User: The target is a DUF4296 domain-containing protein from the Bacteroidota/Chlorobiota group, possibly just one domain.

Target sequence: MKRYLLFLFSIFIILMACSHSDKDKERFMRCYKEILVARERYQDTTIANAEVIKTYRRNKYSEEQFFEDWRYYTQDPEEFIIMMDSIRTRAQRELMKLEKSK

Starting antibody Fv: VH: EVQLLESGPGLVKPSQTLSLTCTVSGGSISGLFVLWSWIRQHPGKGLEWIGYIFTSGITNYNPSLKSRVAMSVDTSKNQFSLTLSSVTAADTAVYYCARLDLAYGGFDIWGQGTLVTVSS VL: DIQMTQSPSSLSASVGDRVTIACRASQSILTLLNWYQQKPGKAPKLLIYAASTLQSGVPSRFSGSGSGTDFTLTISSVRPEDFATYFCQQGTILLATFGQGTKVDIK

This is the structural model for those sequences.
Amino acid sequence: MKRYLLFLFSIFIILMACSHSDKDKERFMRCYKEILVARERYQDTTIANAEVIKTYRRNKYSEEQFFEDWRYYTQDPEEFIIMMDSIRTRAQRELMKLEKSK
Amino acid sequence: EVQLLESGPGLVKPSQTLSLTCTVSGGSISGLFVLWSWIRQHPGKGLEWIGYIFTSGITNYNPSLKSRVAMSVDTSKNQFSLTLSSVTAADTAVYYCARLDLAYGGFDIWGQGTLVTVSS
Amino acid sequence: DIQMTQSPSSLSASVGDRVTIACRASQSILTLLNWYQQKPGKAPKLLIYAASTLQSGVPSRFSGSGSGTDFTLTISSVRPEDFATYFCQQGTILLATFGQGTKVDIK
Repeated sequence: MKRYLLFLFSIFIILMACSHSDKDKERFMRCYKEILVARERYQDTTIANAEVIKTYRRNKYSEEQFFEDWRYYTQDPEEFIIMMDSIRTRAQRELMKLEKSK
Repeated sequence: EVQLLESGPGLVKPSQTLSLTCTVSGGSISGLFVLWSWIRQHPGKGLEWIGYIFTSGITNYNPSLKSRVAMSVDTSKNQFSLTLSSVTAADTAVYYCARLDLAYGGFDIWGQGTLVTVSS
Repeated sequence: DIQMTQSPSSLSASVGDRVTIACRASQSILTLLNWYQQKPGKAPKLLIYAASTLQSGVPSRFSGSGSGTDFTLTISSVRPEDFATYFCQQGTILLATFGQGTKVDIK
């Protein structure tokens, strides 16, 4: 009995530790979108690169962690295509707002 | 301004390991929001993606080649490399290195290509 | 796996002709499709990304259209430098896959 319950508890912990939440997905998509905006907004590569580094920090990412998540989400190509379409649409809208505000 | 150049032996014997290096010039291999990739083209045929590597060392390989492929990056030399083990005549191809732009999933900069012939 | 099928495999055109090349994905890739031009002995060159956006420096006679599974590359008035092989590629990136190519020759 105790061995069986301990085994089930261990499986539950492993499953929770391996999942990506909806919040994790939104953080990834937000970070990705902000990077697209930075690259389009700043023609100077040095300035754009500095903004990308700030974007990682702002979204609590290291570059390595971002690419681990990128690899994770690309494992489902159908879902990743939808994510990318949304990311690009959000970036385009933000760029148009930024151009109008100045 | 970023340019890529493949280097390595043009002739490899069957069962040996093919080894290629791509040198990045005119910019840093530690570029932002890009991946570095190997792609090959068999004579008179289409393009086959081999894999990509991130400057952190994270890789992803074509499943059909994964058991024989390894990639590495050396940021101090501004280079990334490919090894393909246990080669056969079917591995004869022009090998390209290319930069993958993560924004659009496209290869925006290519090396000139290097022919590797696998022959006894 | 997302398979990319191009048609025709080859075509002949005269200078000034309108050329149309088709690419079909085995499942929807929305607008994540890229087009390349390859001349003999040269590396491929990116022409169009995200189905319809021209890469910097690409002449406006090139255009792309489509979404989902069916995509088209059009050369409105072919020039001598356009005789080449053209490839499509799905940009979902996990398994970057290319069409088999379309060779455009001088008639």

What is the site like?

Model: It is helical, with aromatic and aliphatic residues such as Tyr32, Phe67, Trp70 and Ile81 alongside charged ones such as Arg39 and Glu64. Unprefixed residues are the target's; H: and L: mark the antibody's heavy and light chains, each numbered sequentially. All structures and binding effects here are computed predictions, not laboratory measurements.

User: H:Phe33 packs against Tyr32, Ile35, Leu36 and Phe66, and H:Ile58 against Glu68 and Arg71. Is a design with H:F33R and H:I58R predicted to bind more strongly?

Model: No, far more weakly, and it cannot be placed reliably. Arginine probably suits the nonpolar surroundings of H:Phe33 poorly, though either mutation could be responsible.

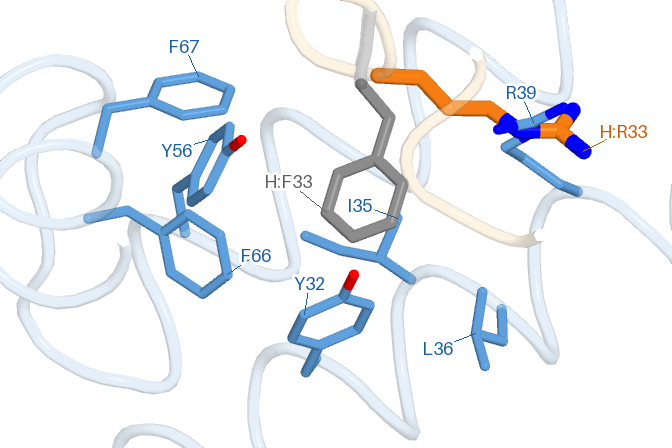
H:F33R overlaid on the earlier pose, old side chain gray and new orange, with target Tyr32, Ile35, Leu36 and Phe66 in blue. Only one of the repeated predictions is pictured each time, with dashes for its possible hydrogen bonds; the discussion ignores those that don't recur across predictions.

User: H:Asp101 forms a salt bridge with Arg39, and L:Ile93 touches Trp70. Does H:D101R with L:I93F favor binding or disfavor it?

Model: It strongly disfavors predicted binding, leaving no dependable pose. A positive charge facing Arg39 would plausibly turn attraction into repulsion.

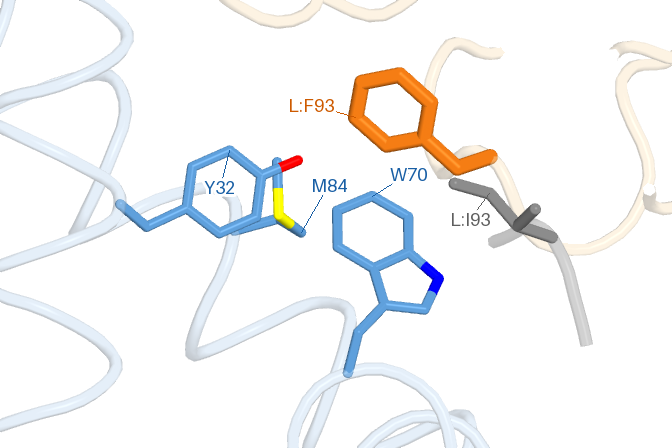
L:I93F with Tyr32, Trp70 and Met84.

User: H:F33A shrinks that nonpolar contact, while H:F54W enlarges a ring lying against Glu63 and Phe67. Is binding worse or better?

Model: Worse, by prediction, with the placement uncertain. Alanine likely gives up packing, and tryptophan may not fit.

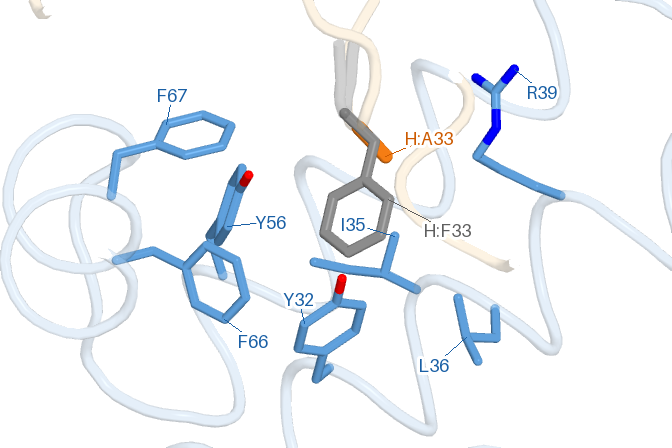
H:F33A with Tyr32, Ile35, Leu36 and Phe66.

User: H:Tyr52 in CDR-H2 rests on Trp70; H:Gly105 in CDR-H3 has no stable contact. Is the antibody a worse binder after H:Y52V and H:G105N?

Model: No, it is predicted to bind far better and becomes the current lead. H:Asn105 hydrogen-bonds to Tyr32, while H:Val52 only grazes Trp70. The added bond may help, as may reduced crowding, but their contributions cannot be separated.

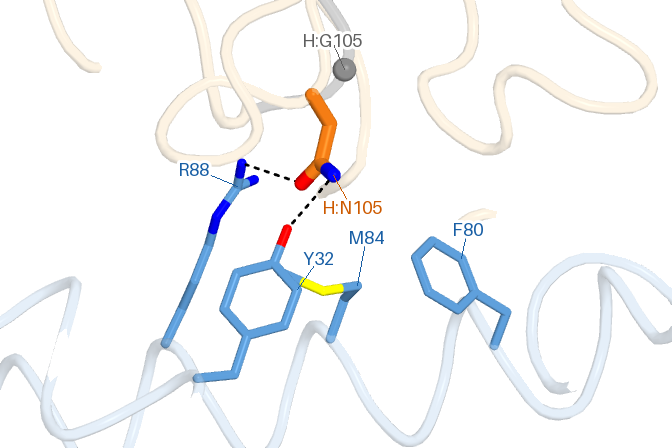
H:G105N with Tyr32, Phe80, Met84 and Arg88.

User: L:Ile29 contacts Ile81, and L:Leu95 has no consistent target partner. Is the L:I29N, L:L95I design predicted to bind more strongly than the current lead?

Model: No, much more weakly, with no trustworthy pose. Polar asparagine may be a poor partner for Ile81.

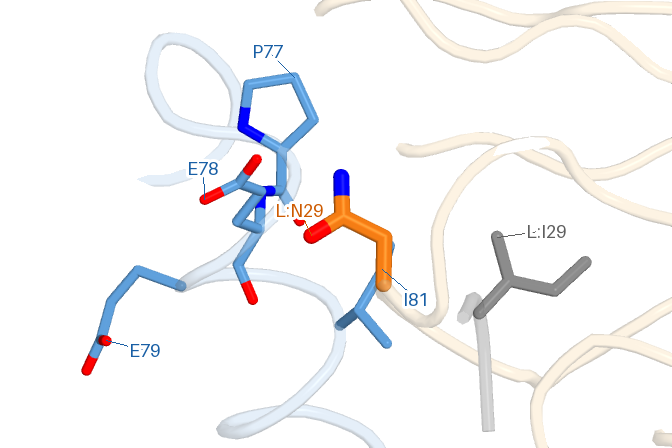
L:I29N overlaid on the earlier pose, with Pro77, Glu78 and Ile81.

User: H:Leu35 sits against Phe67 and Trp70, and L:Leu94 against Thr74 and Gln75. Do H:L35E and L:L94I favor binding?

Model: They heavily disfavor it in the model, and the arrangement is unresolved. Burying a carboxylate against aromatic rings is probably costly.

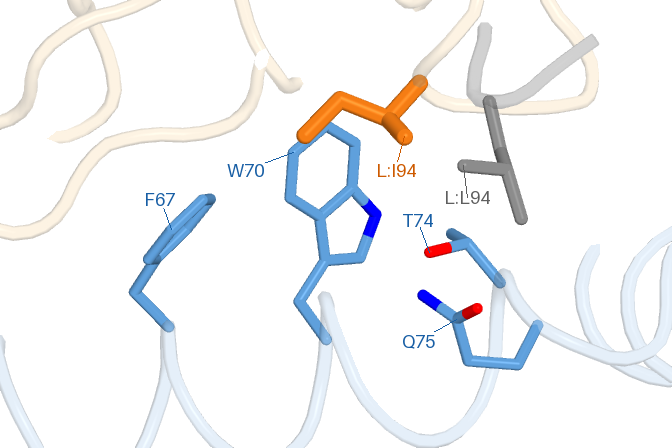
L:L94I with Trp70, Thr74 and Gln75.

User: In CDR-L1, L:Ser28 skims Ile81 and L:Thr31 skims Asp85. Is binding worse or better with L:S28N and L:T31M?

Model: Far worse, as modelled. L:Asn28 still skims Ile81, L:Met31 has no steady contact, and both L:Ile29 and L:Thr92 lose their packing on Ile81. These peripheral positions may help hold neighboring contacts in place.

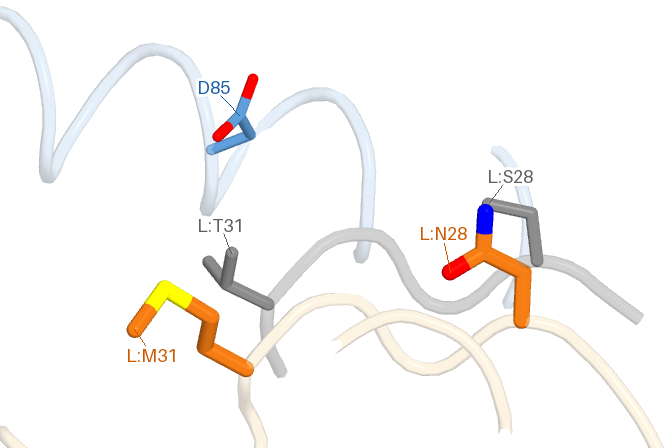
L:T31M and L:S28N with Asp85.

User: H:Leu32 meets Asn49, Val52 and Ile53; L:Leu30 meets Ile81 and Asp85. Do H:L32I and L:L30S make a worse binder than the current lead?

Model: No, predicted binding is about the same, and neither is kept. H:Ile32 retains the same partners, while L:Ser30 hydrogen-bonds to Asp85, perhaps offsetting its lost packing.

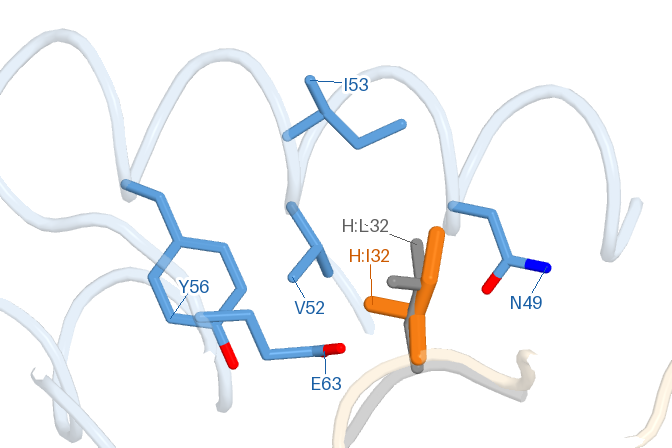
H:L32I with Asn49, Val52 and Ile53.

User: H:L35I alters the leucine on Phe67 and Trp70, and H:N60Y replaces a residue brushing Arg71 and Gln75. Is stronger binding predicted?

Model: No, far weaker. H:Ile35 scarcely reaches Trp70, and H:Tyr60 finds no lasting partner. H:Phe54 trades Glu63 for Trp70, and L:Leu94 loses Gln75. Leucine's shape may matter as well as its hydrophobicity, though the tyrosine could also be disruptive.

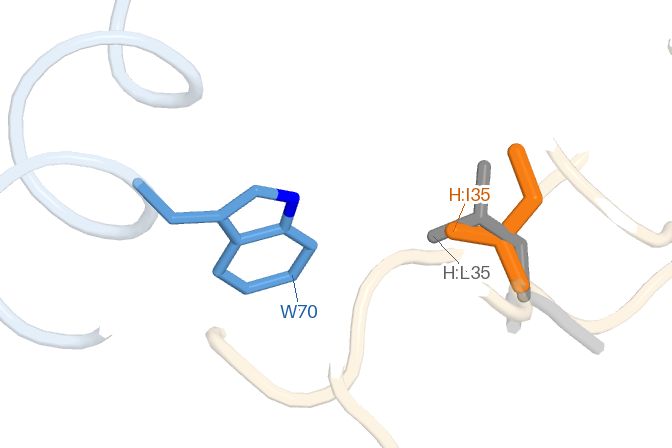
H:L35I with Trp70, the old binder overlaid on the new pose.

User: H:Leu102 lies against Phe67 and Trp70, its backbone hydrogen-bonding to Tyr32. Does H:L102N, with H:L32F at the Asn49, Val52 and Ile53 patch, favor binding or disfavor it?

Model: The pair sharply disfavors computed binding, and no reliable pose emerges. Asparagine could keep the backbone bond but probably cannot replace leucine's packing; phenylalanine may also crowd its patch.

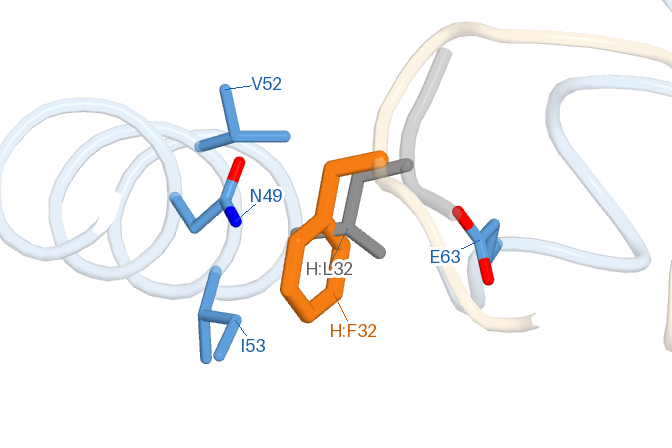
H:L32F with Asn49, Val52 and Ile53.

User: H:Gly31 lightly contacts Glu63, and L:Ile29 leans on Ile81. Is binding worse or better with H:G31Y and L:I29K?

Model: It is predicted to be much worse. The antibody sits differently, with H:Tyr31 hydrogen-bonded to Arg39 and L:Lys29 lacking a stable contact. As with asparagine, losing hydrophobic character at L:29 may hurt.

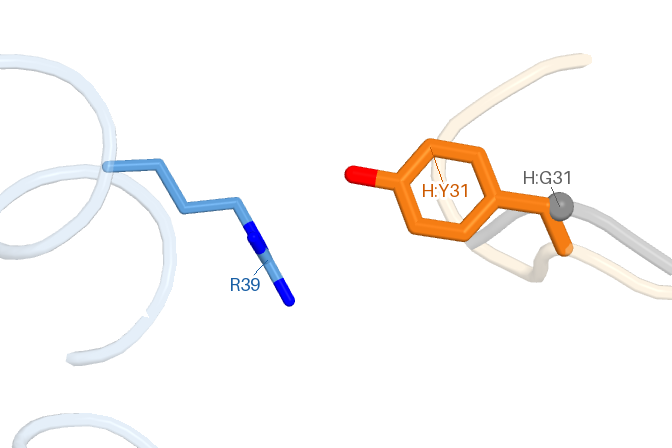
H:G31Y with Arg39, the old binder overlaid on the new pose.

User: H:L35R changes the contact with Phe67 and Trp70, and H:V52Y restores tyrosine where valine grazes Trp70. Is this a worse binder than the current lead?

Model: Yes, far worse in the prediction. H:Arg35 packs against Trp70 but not Phe67, and H:Tyr52 hardly touches Trp70. Contacts appear elsewhere with Leu36, Trp70 and Pro77, but CDR-H2 loses packing on Glu63, Glu64 and Glu68. Two larger side chains may displace that loop.

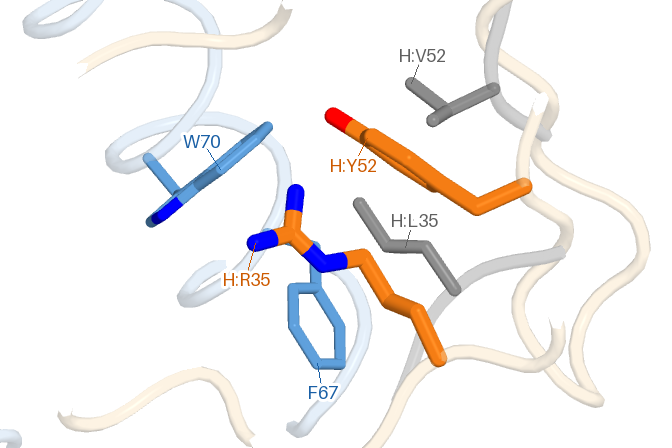
H:L35R and H:V52Y with Phe67 and Trp70.

User: H:Asn60 brushes Arg71 and Gln75, and H:Asn105 hydrogen-bonds to Tyr32. Is the H:N60H, H:N105F design predicted to bind more strongly?

Model: No, far more weakly, and its position is uncertain. Phenylalanine adds bulk and cannot form a side-chain hydrogen bond like asparagine's, which may contribute.

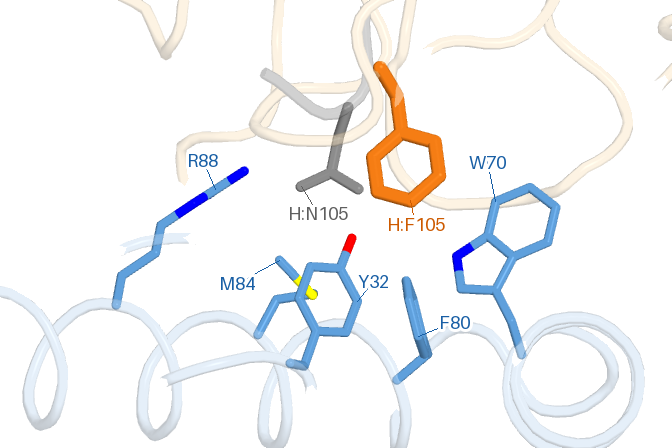
H:N105F with Tyr32, Trp70, Phe80 and Met84.

User: H:Thr59 just reaches Arg71 in the current lead, and L:Leu94 in CDR-L3 rests on Thr74 and Gln75. Do H:T59S and L:L94Y favor binding or disfavor it?

Model: They favor predicted binding, and this design becomes the current lead. The H:Ser59 backbone hydrogen-bonds to Arg71, L:Tyr94 keeps both partners, and H:Ile58 gains Phe67. Serine may let CDR-H2 settle closer, and tyrosine may offer a broader surface, but neither is tested alone.

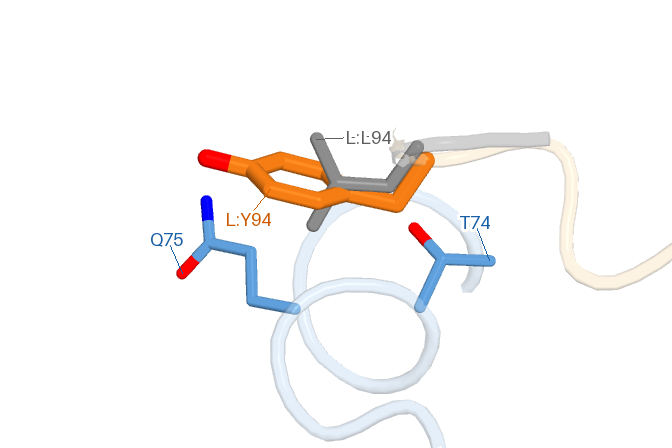
L:L94Y with Thr74 and Gln75.

User: H:L35G removes the side chain on Phe67 and Trp70, and H:D101N neutralizes Arg39's salt-bridge partner. Is binding worse or better?

Model: Far worse, the model predicts. H:Gly35 makes no steady contact, and H:Asn101 only brushes Arg39. H:Phe54 exchanges Glu63 and Glu64 for Trp70, and H:Tyr104 loses its backbone bond to Arg88. Lost packing and lost charge pairing could both contribute.

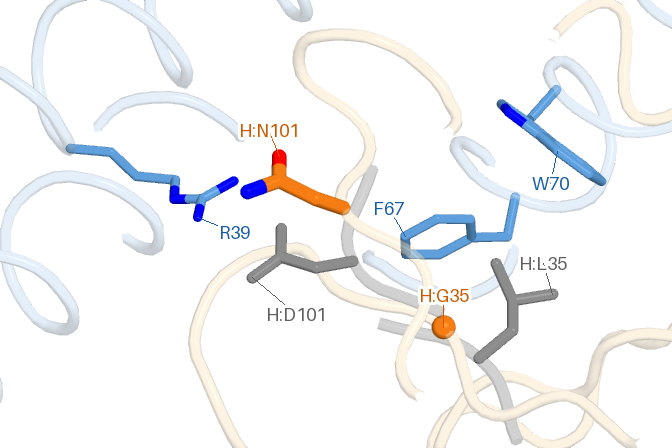
H:L35G and H:D101N with Arg39, Phe67 and Trp70.

User: H:L35A shortens that same leucine, and H:I58G strips a side chain touching Glu64, Phe67, Glu68 and Arg71. Is this a worse binder than the current lead?

Model: Yes, it is expected to bind much worse. The pose changes, leaving H:Ala35 without a consistent partner and H:Gly58 skimming Thr74, Gln75 and Pro77. Such small residues probably cannot maintain the packing around Phe67.

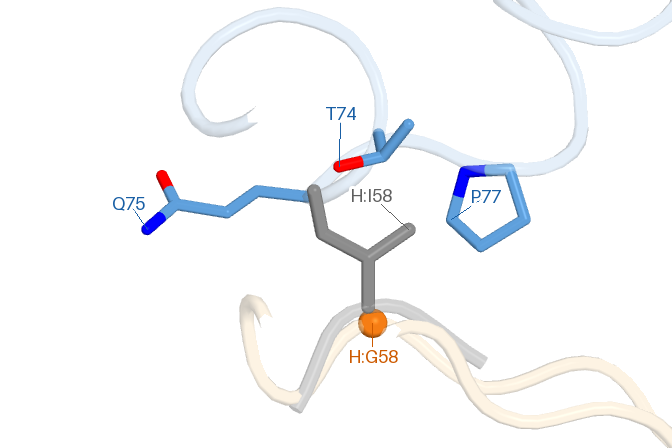
H:I58G with Thr74, Gln75 and Pro77, the old binder overlaid on the new pose.

User: Which design is best overall?

Model: The one carrying H:Y52V, H:T59S, H:G105N and L:L94Y. It is predicted to bind far better than the start, with a confidently modelled interface.

Final sequence: VH: EVQLLESGPGLVKPSQTLSLTCTVSGGSISGLFVLWSWIRQHPGKGLEWIGVIFTSGISNYNPSLKSRVAMSVDTSKNQFSLTLSSVTAADTAVYYCARLDLAYNGFDIWGQGTLVTVSS VL: DIQMTQSPSSLSASVGDRVTIACRASQSILTLLNWYQQKPGKAPKLLIYAASTLQSGVPSRFSGSGSGTDFTLTISSVRPEDFATYFCQQGTIYLATFGQGTKVDIK

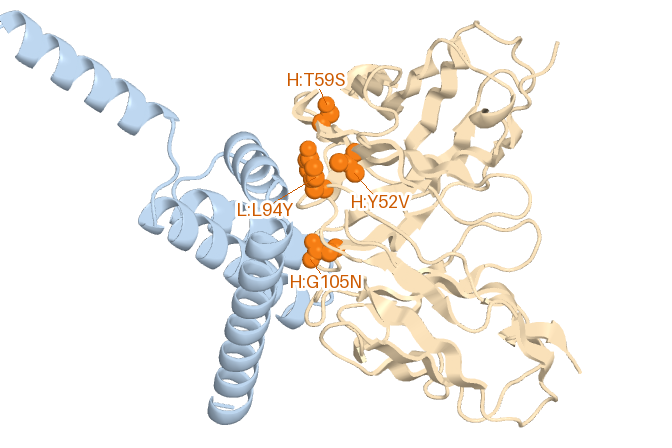
The final complex, target pale blue and binder pale orange, with side chains that differ from the start as orange spheres.

User: What does this target want from a binder?

Model: The predictions favor closely fitted hydrophobic side chains: leucines at H:35 and H:102 against Phe67 and Trp70, phenylalanines at H:33 and H:54, isoleucines at H:58 and L:93, and L:Ile29 against Ile81. Around these, they favor acidic H:Asp101 opposite Arg39 and H:Asn105 bonding to Tyr32, together with compact H:Val52, H:Ser59 and aromatic L:Tyr94. H:Ile32 and L:Ser30 appear tolerated together.

Because the mutations come in pairs, individual preferences remain inferences. The predictions argue against putting charged or polar residues into the main hydrophobic contacts, shrinking or reshaping H:Leu35, removing the partners of Arg39 and Tyr32, and disturbing the light-chain packing around Ile81.